The target is a probable uroporphyrin-III C-methyltransferase. The site on it combines the start of the chain, which runs into a beta strand, with a neighboring helical surface near the chain's far end.

Target sequence: MTARIKRVYEEAEASDGYRVLVDRLWPRGVSKERAEIDEWLKDVAPSPDLRTWFGHRPERFEEFAERYAAELDGSPALEHLRELVGEHDTVTLVIAAKDPEHNHGLVLLDQL

The binder is a nanobody, with this starting sequence: QWQLVESGGGLVQAGGSLRLSCTASGFPVSGHAMGWYRQTAGNEREWVAFITIFGRTRYADSVKGRFTISRDNAKNTVYLQMNSLKPEDTAVYYCAAADKGVLSIKTPNYAYWGQGTPVTVSS

Folding the sequences together gives this model.
Amino acid sequence: MTARIKRVYEEAEASDGYRVLVDRLWPRGVSKERAEIDEWLKDVAPSPDLRTWFGHRPERFEEFAERYAAELDGSPALEHLRELVGEHDTVTLVIAAKDPEHNHGLVLLDQL
Amino acid sequence: QWQLVESGGGLVQAGGSLRLSCTASGFPVSGHAMGWYRQTAGNEREWVAFITIFGRTRYADSVKGRFTISRDNAKNTVYLQMNSLKPEDTAVYYCAAADKGVLSIKTPNYAYWGQGTPVTVSS
Repeated sequence: MTARIKRVYEEAEASDGYRVLVDRLWPRGVSKERAEIDEWLKDVAPSPDLRTWFGHRPERFEEFAERYAAELDGSPALEHLRELVGEHDTVTLVIAAKDPEHNHGLVLLDQL
Repeated sequence: QWQLVESGGGLVQAGGSLRLSCTASGFPVSGHAMGWYRQTAGNEREWVAFITIFGRTRYADSVKGRFTISRDNAKNTVYLQMNSLKPEDTAVYYCAAADKGVLSIKTPNYAYWGQGTPVTVSS
């Protein structure tokens, strides 16, 4: 099985497999038709407080990753995501964030 | 420009140990999930182990408890320590790197592959 990150603003492709939106809020500026999301798993996203504290600040990413991993420990949403990854050849974690080096998708990939 | 080069393979008696090395050039191993695969003649490549960008490790059931994957970012190298080797571990071992933001387990859908290093375990 393969899991990967893709931005919601990139064109959906058949090779994406099962497309799971892992943001808490629906991305601005993209319709549901264009996004082609198979499942919106908002409960796997970072808590609102953690997201706000991180604020897309790269210098906070190391601590963000630790705190987010702690939120995911024992999470039913994470277990559901692991089941999806086991059921599909490819699962694409769809995110809105633009920084490819400092986003919650990387932490999620690590937890699968 | 990019390369993965495996080394450390050879002939070893059952019960013995080998350490395989995989050195990357053209990209940092720290930014990619890295994996080891093995292949015997006439068969598809079989996943052995991987290490994520945050250092989490996973192993195939057949090698769990005997093999250890690790990474040395300063040397841009990934290792596979193989202990308690069995004749069924005989194969060509390949190092692979996933594309950035990709995790592949069991499926050889990796962006970069080495040329392989042969390991023979005699009974």

Residues are numbered sequentially along each chain, without an antibody numbering scheme. However plausible they look, the structures and binding effects described here are computed predictions, not measurements.

In the starting model, the nanobody's CDR3 loop runs alongside the target's first strand, while its CDR2 loop rests against the helices. Each step makes one or two substitutions in the nanobody and compares the variant with the best design so far.

## Step 1: Phe54 to Tyr, Thr107 to Ser

In CDR2, Phe54 nestles against the target's helical residues Phe61, Ala65, Leu106, Val107 and Asp110. In CDR3, Thr107 hydrogen-bonds to the backbone of target Met1. Evaluated together, the substitutions are predicted to hurt binding and are dropped. The model cannot place this variant confidently. Tyrosine's hydroxyl may suit the mostly greasy patch poorly, but either change could be responsible.

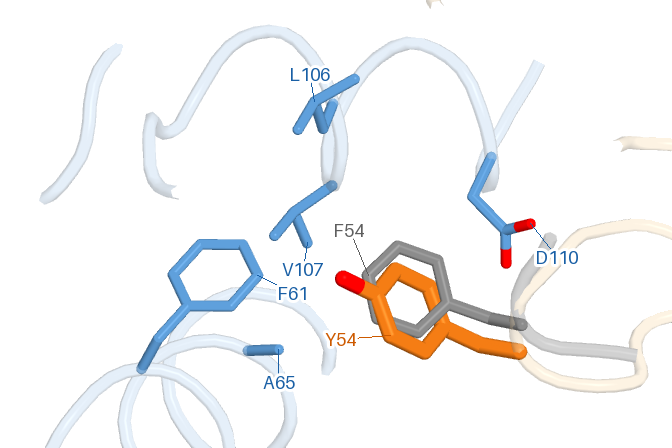
Phe54 to Tyr, with the old side chain gray, the new one orange, and target Phe61, Ala65, Leu106, Val107 and Asp110 blue. Throughout, dashed lines are the polar contacts of just the one model drawn; the text counts only contacts that most of the models share.

## Step 2: Gly101 to Asp

Gly101, in CDR3, makes a backbone-to-backbone hydrogen bond with target Ile5. Aspartate here is a predicted loss for binding, so glycine stays. No reliable bound structure emerges, but a negative charge may be costly so close to the target's hydrophobic side chains.

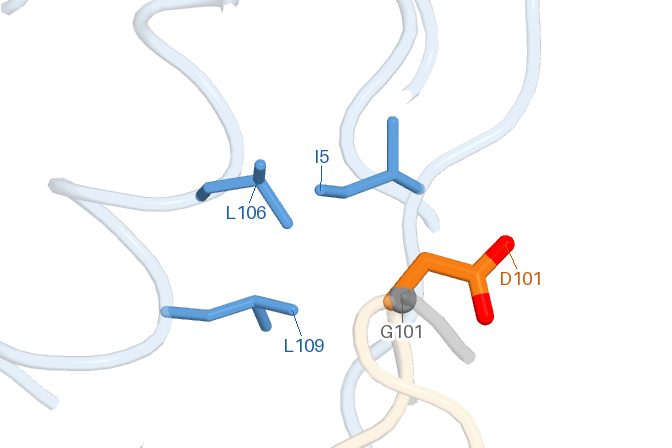
Gly101 to Asp, with target Ile5, Leu106 and Leu109.

## Step 3: Thr52 to Ser, Ile105 to Glu

Thr52, in CDR2, touches and hydrogen-bonds to target Asp110, while Ile105, in CDR3, pairs its backbone with target Met1. All told, the variant is expected to bind more weakly and is set aside. Its placement is uncertain. Both changes remove beta-branched side chains, which favor an extended backbone, though their effects cannot be separated.

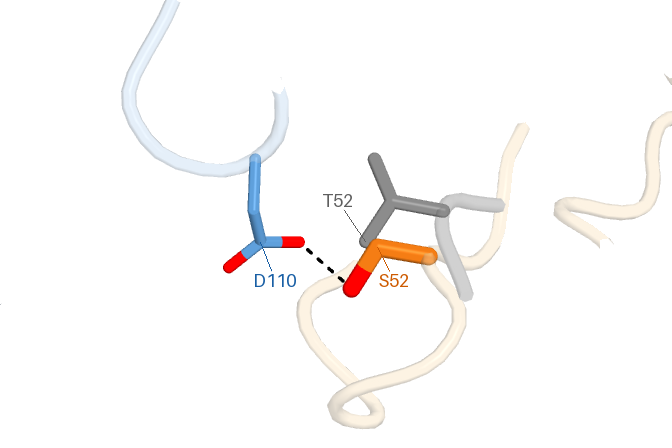
Thr52 to Ser, beside target Asp110.

## Step 4: Ile105 to Thr

Ile105 holds target Met1 through its backbone alone. For threonine, the model expects binding to rise, making this the best design so far.

Thr105 keeps the backbone pairing and adds a hydrogen bond to the backbone of target Met1. Its neighbors engage too: Ser104 bonds to that same backbone and leans on target Thr2, and Lys106 bonds to the backbone of target Asp89. Threonine probably works by retaining a branched shape while offering a hydroxyl.

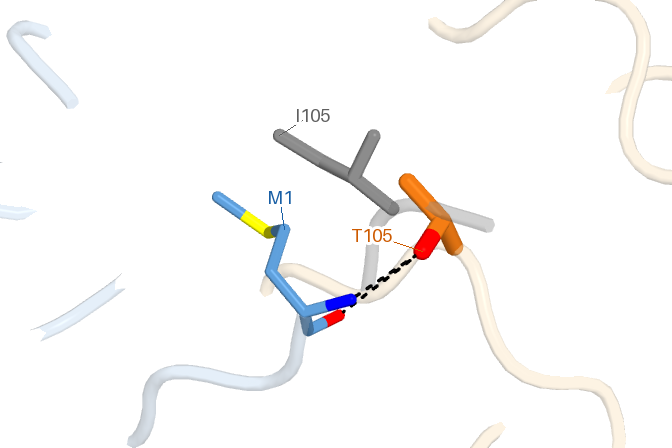
Ile105 to Thr, beside target Met1.

## Step 5: Thr52 to Tyr, Leu103 to Tyr

Thr52 bonds to and touches target Asp110. Leu103, in CDR3, pairs its backbone with target Ala3 and rests its side chain on target Leu109. The model suggests that the two tyrosines leave affinity far lower than before, and neither is kept. There is no dependable structure to inspect, but a large ring could crowd either position.

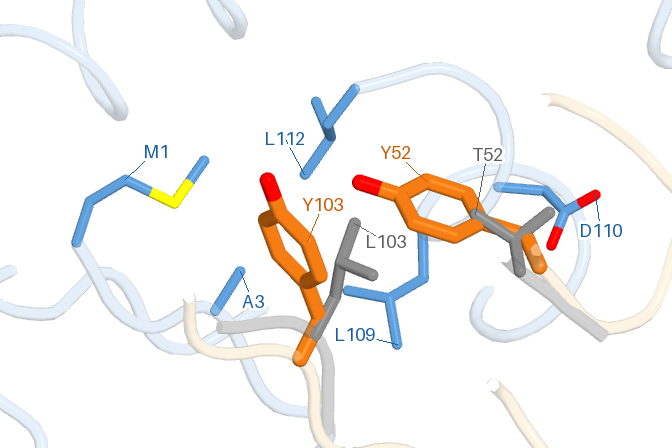
Leu103 to Tyr and Thr52 to Tyr, with target Met1, Ala3, Leu109, Asp110 and Leu112.

## Step 6: Gly101 to Ser, Asn109 to Asp

Gly101 pairs with the backbone of target Ile5. Asn109, further along CDR3, hydrogen-bonds to target Thr2 and Arg4 and touches the former. In the computed evaluation the pair helps binding, and both are carried forward.

Ser101 keeps the backbone bond and now presses against target Ile5, while Asp109 retains the bond to target Thr2. Elsewhere, binder Lys100 reaches target Leu106 and binder Leu103 reaches target Leu112, though Thr52 loses its packing against target Asp110. Serine may fill a small gap, and aspartate may complement the positive charge of target Arg4. Neither can be credited alone.

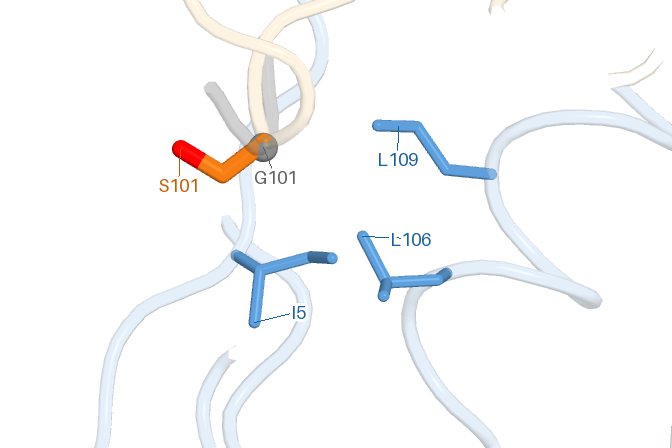
Gly101 to Ser, with target Ile5, Leu106 and Leu109.

## Step 7: Leu103 to Phe

Leu103 now lies against target Leu109 and Leu112, its backbone paired with target Ala3. Phenylalanine is a large predicted loss for binding, so leucine stays. The backbone bond survives, and the new residue touches target Met1, Ala3 and Leu112, but no longer Leu109. A flat ring apparently cannot settle where leucine does, even though both are hydrophobic.

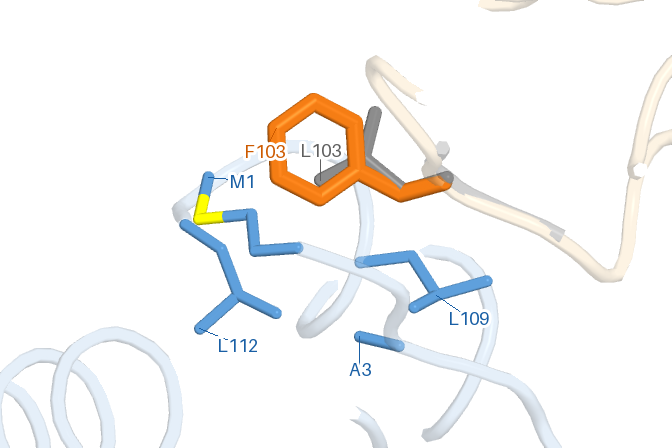
Leu103 to Phe, with target Met1, Ala3, Leu109 and Leu112.

## Step 8: Ala33 to Leu, Thr107 to Ala

Neither Ala33, in CDR1, nor Thr107 has a lasting contact with the target at this stage. All told, the variant is predicted to bind much more strongly and becomes the best design so far.

The new residues make no lasting contact either, although binder Arg56 gains a salt bridge to target Asp110. Direct contacts do not explain so large a gain. Leu33 might brace the binding loops from within, but the two substitutions are not tested separately.

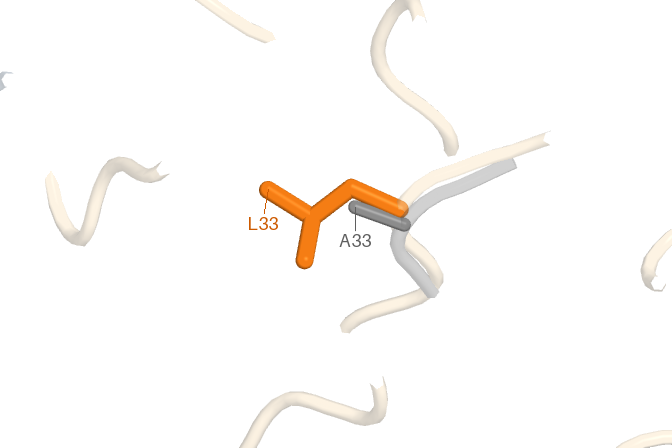
Ala33 to Leu, with no target residue near enough to draw.

## Step 9: Arg58 to Lys

Arg58, in CDR2, hydrogen-bonds to the backbone of the target's terminal Leu112. For lysine, the model expects binding to hold about level, and arginine is retained. Lysine makes the same bond, suggesting that either long, positive side chain can serve. Binder Arg56 also comes near the like-charged target Arg82, with no evident net cost.

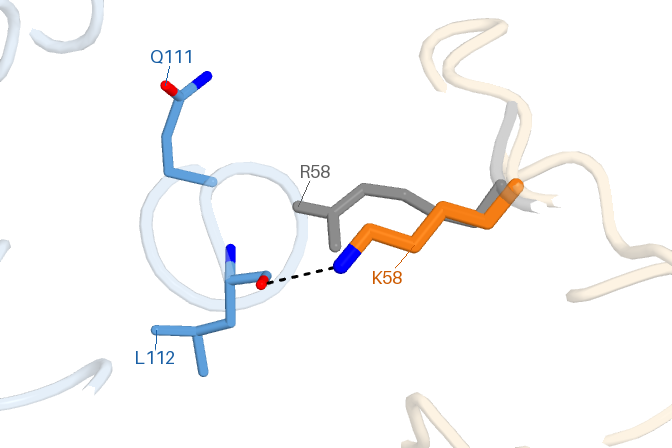
Arg58 to Lys, with target Gln111 and Leu112.

## Step 10: Thr52 to Asn, Leu103 to Val

Thr52 bonds to target Asp110, and Leu103 sits against target Leu109 and Leu112. The model suggests that this pair leaves affinity lower than before, so it is dropped.

Asn52 preserves the hydrogen bond. Val103 keeps its backbone pairing but trades both target leucines for target Met1, and binder Phe54 loses touch with target Ala65. Valine may be too short for the leucine patch, though asparagine could share the blame.

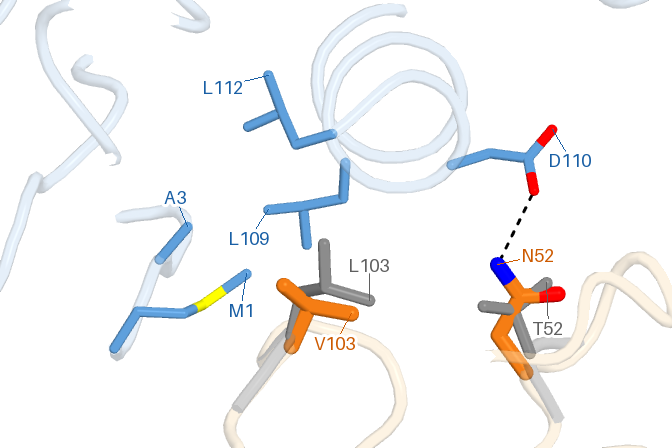
Leu103 to Val and Thr52 to Asn, with target Met1, Ala3, Leu109, Asp110 and Leu112.

## Step 11: Lys106 to Arg

Lys106, in CDR3, lies across target Met1 and Thr2 and bonds to the backbone of target Asp89. On evaluation, arginine neither helps nor hurts predicted binding appreciably, and lysine stays. Arg106 exchanges those contacts for a hydrogen bond to target Thr2, and binder Arg56 loses its salt bridge. The new bond may compensate, or the lost contacts may matter only modestly.

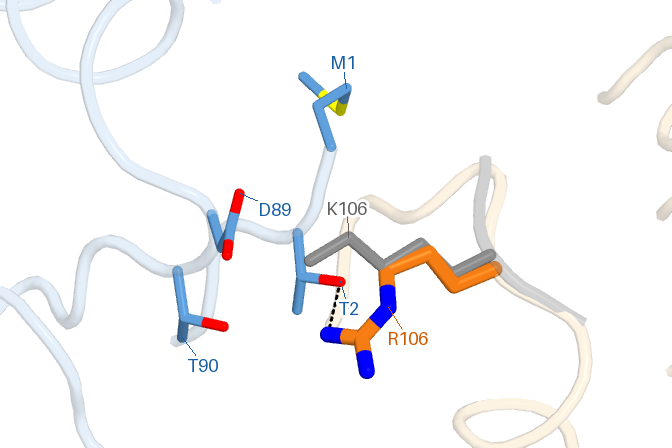
Lys106 to Arg, with target Met1, Thr2, Asp89 and Thr90.

## Step 12: Pro28 to Thr

Pro28 sits in CDR1 without any persistent target contact. Threonine is essentially binding-neutral in the model and is not adopted. It does not engage the target either, which probably explains the indifference.

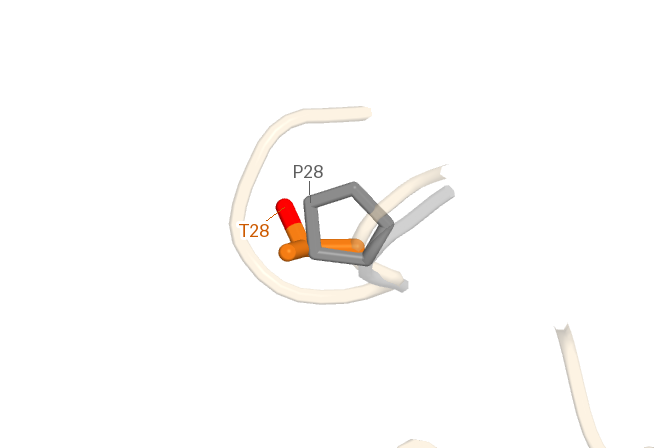
Pro28 to Thr, with no target residue close enough to show.

## Step 13: Thr52 to Lys, Arg58 to Val

These CDR2 residues hydrogen-bond to target Asp110 and the backbone of target Leu112, respectively. Overall, the variant is expected to bind more weakly and is discarded. Lys52 touches target Asp110 and bonds to its backbone, while Val58 falls out of contact. Valine's side chain cannot donate a hydrogen bond, a plausible cost, but lysine's bulk may also contribute.

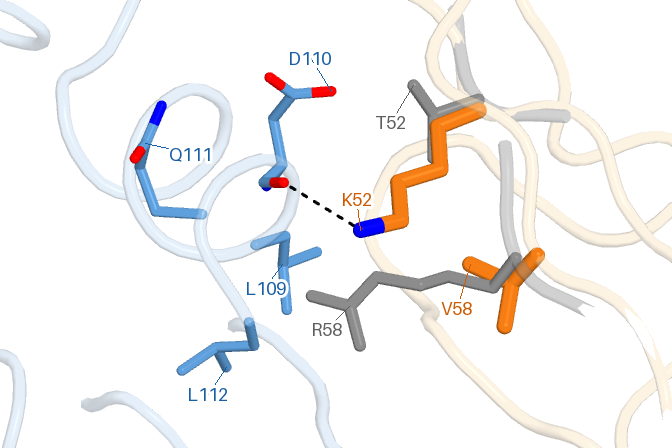
Thr52 to Lys and Arg58 to Val, with target Leu109, Asp110, Gln111 and Leu112.

## Step 14: Ser104 to Asn, Thr105 to Asn

Ser104 touches and hydrogen-bonds to target Thr2, while Thr105 grips the backbone of target Met1. For the two asparagines, the model expects binding to fall sharply, and neither is kept.

Asn104 maintains serine's contacts. Asn105 still bonds to target Met1 but loses the backbone-to-backbone pairing. Binder Lys106 lets go of target Met1 and Asp89, and binder Arg56 loses its salt bridge and nears target Arg82. One or both larger amides may distort the close fit along the strand.

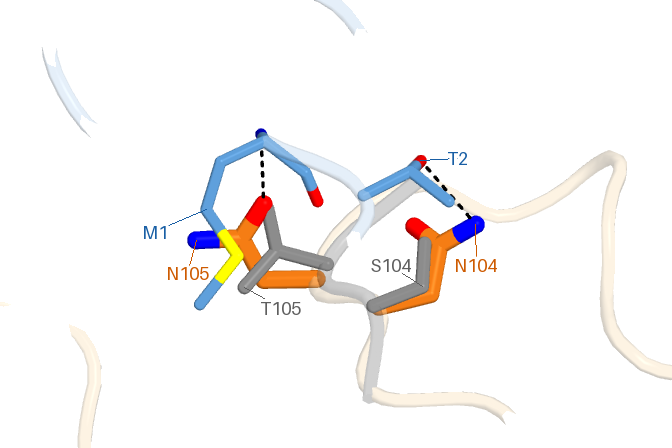
Ser104 to Asn and Thr105 to Asn, with target Met1 and Thr2.

## Step 15: Ser101 to Arg, Ser104 to Met

Both serines touch and hydrogen-bond to the target's strand, Ser101 at Ile5 and Ser104 at Thr2. The model suggests that replacing them leaves affinity far lower than before, so both stay.

Arg101 keeps the contacts with target Ile5, whereas Met104 touches target Thr2 without bonding to it. Binder Lys106 loses target Met1 and Asp89, and binder Leu103 picks up that methionine. The missing hydroxyl at 104, or added bulk at either position, could account for the result.

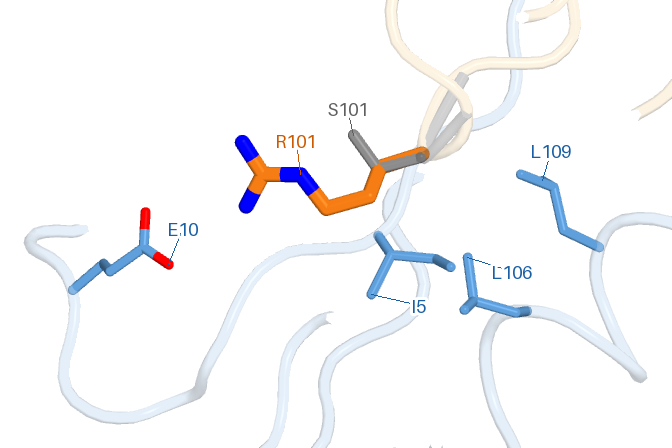
Ser101 to Arg, with target Ile5, Glu10, Leu106 and Leu109.

## Step 16: Phe54 to Ile

Phe54 still spans target Phe61, Ala65, Leu106, Val107 and Asp110. Evaluated alone, isoleucine is predicted to hurt binding and is dropped. Of that patch, Ile54 reaches only Asp110, while binder Arg56 loses its salt bridge and approaches target Arg82. The aromatic ring's breadth seems necessary to cover this surface.

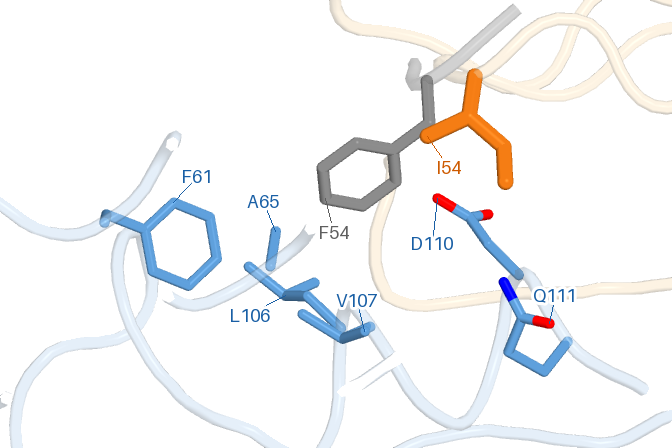
Phe54 to Ile, with target Phe61, Ala65, Leu106, Val107, Asp110 and Gln111.

## Step 17: Ser104 to Met

Ser104, which touches and bonds to target Thr2, now changes by itself. Methionine is a large predicted loss for binding, and serine is retained.

Met104 keeps the packing but loses the hydrogen bond. Binder Arg56 again gives up its salt bridge and nears target Arg82, while binder Val102 and Leu103 gain contact with target Arg4 and Met1, respectively. This substitution alone thus suffices for a large drop. Since the asparagine variant keeps the bond and also fares badly, small size may matter alongside hydrogen bonding.

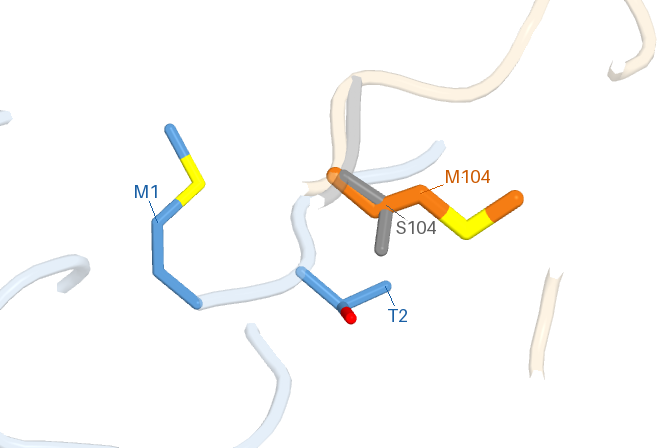
Ser104 to Met, with target Met1 and Thr2.

## The resulting design

The best design overall comes from step 8 and is predicted to bind far more strongly than the start. It carries Ala33 to Leu, Gly101 to Ser, Ile105 to Thr, Thr107 to Ala and Asn109 to Asp.

Final sequence: QWQLVESGGGLVQAGGSLRLSCTASGFPVSGHLMGWYRQTAGNEREWVAFITIFGRTRYADSVKGRFTISRDNAKNTVYLQMNSLKPEDTAVYYCAAADKSVLSTKAPDYAYWGQGTPVTVSS

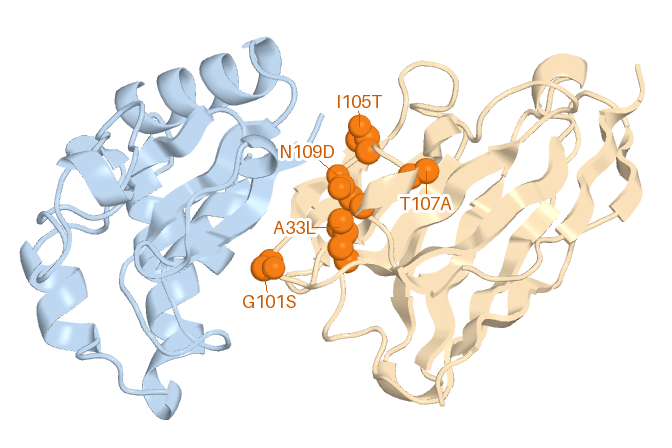
The whole final complex, with the target pale blue, the binder pale orange and side chains that differ from the start as orange spheres.

## What this target wants from a binder

The predictions favor a CDR3 whose backbone at 101, 103 and 105 pairs with target Ile5, Ala3 and Met1. Small hydroxyl-bearing side chains suit this stretch: serine at 104, threonine at 105 and, less certainly, serine at 101. Position 103 prefers leucine, which reaches target Leu109 and Leu112. On either side, binder Lys100 and Asp109 form salt bridges with target Glu101 and Arg4 in the final model.

In CDR2, the predictions favor phenylalanine at 54 to cover the helical patch. Binder Thr52 and Arg56 engage target Asp110, and either arginine or lysine at 58 bonds to the end of the target's chain. Binder Leu33 and Ala107 are strongly favored as a pair, despite making no lasting target contact.

The clearest things to avoid in the binder are aspartate at 101, phenylalanine at 103, methionine at 104 and isoleucine at 54, each of which lowers predicted binding alone. Every replacement of Thr52 also fares worse, though always alongside another substitution. At 54 and 103, hydrophobicity alone appears insufficient, and the side chain must also match the shape of the surface.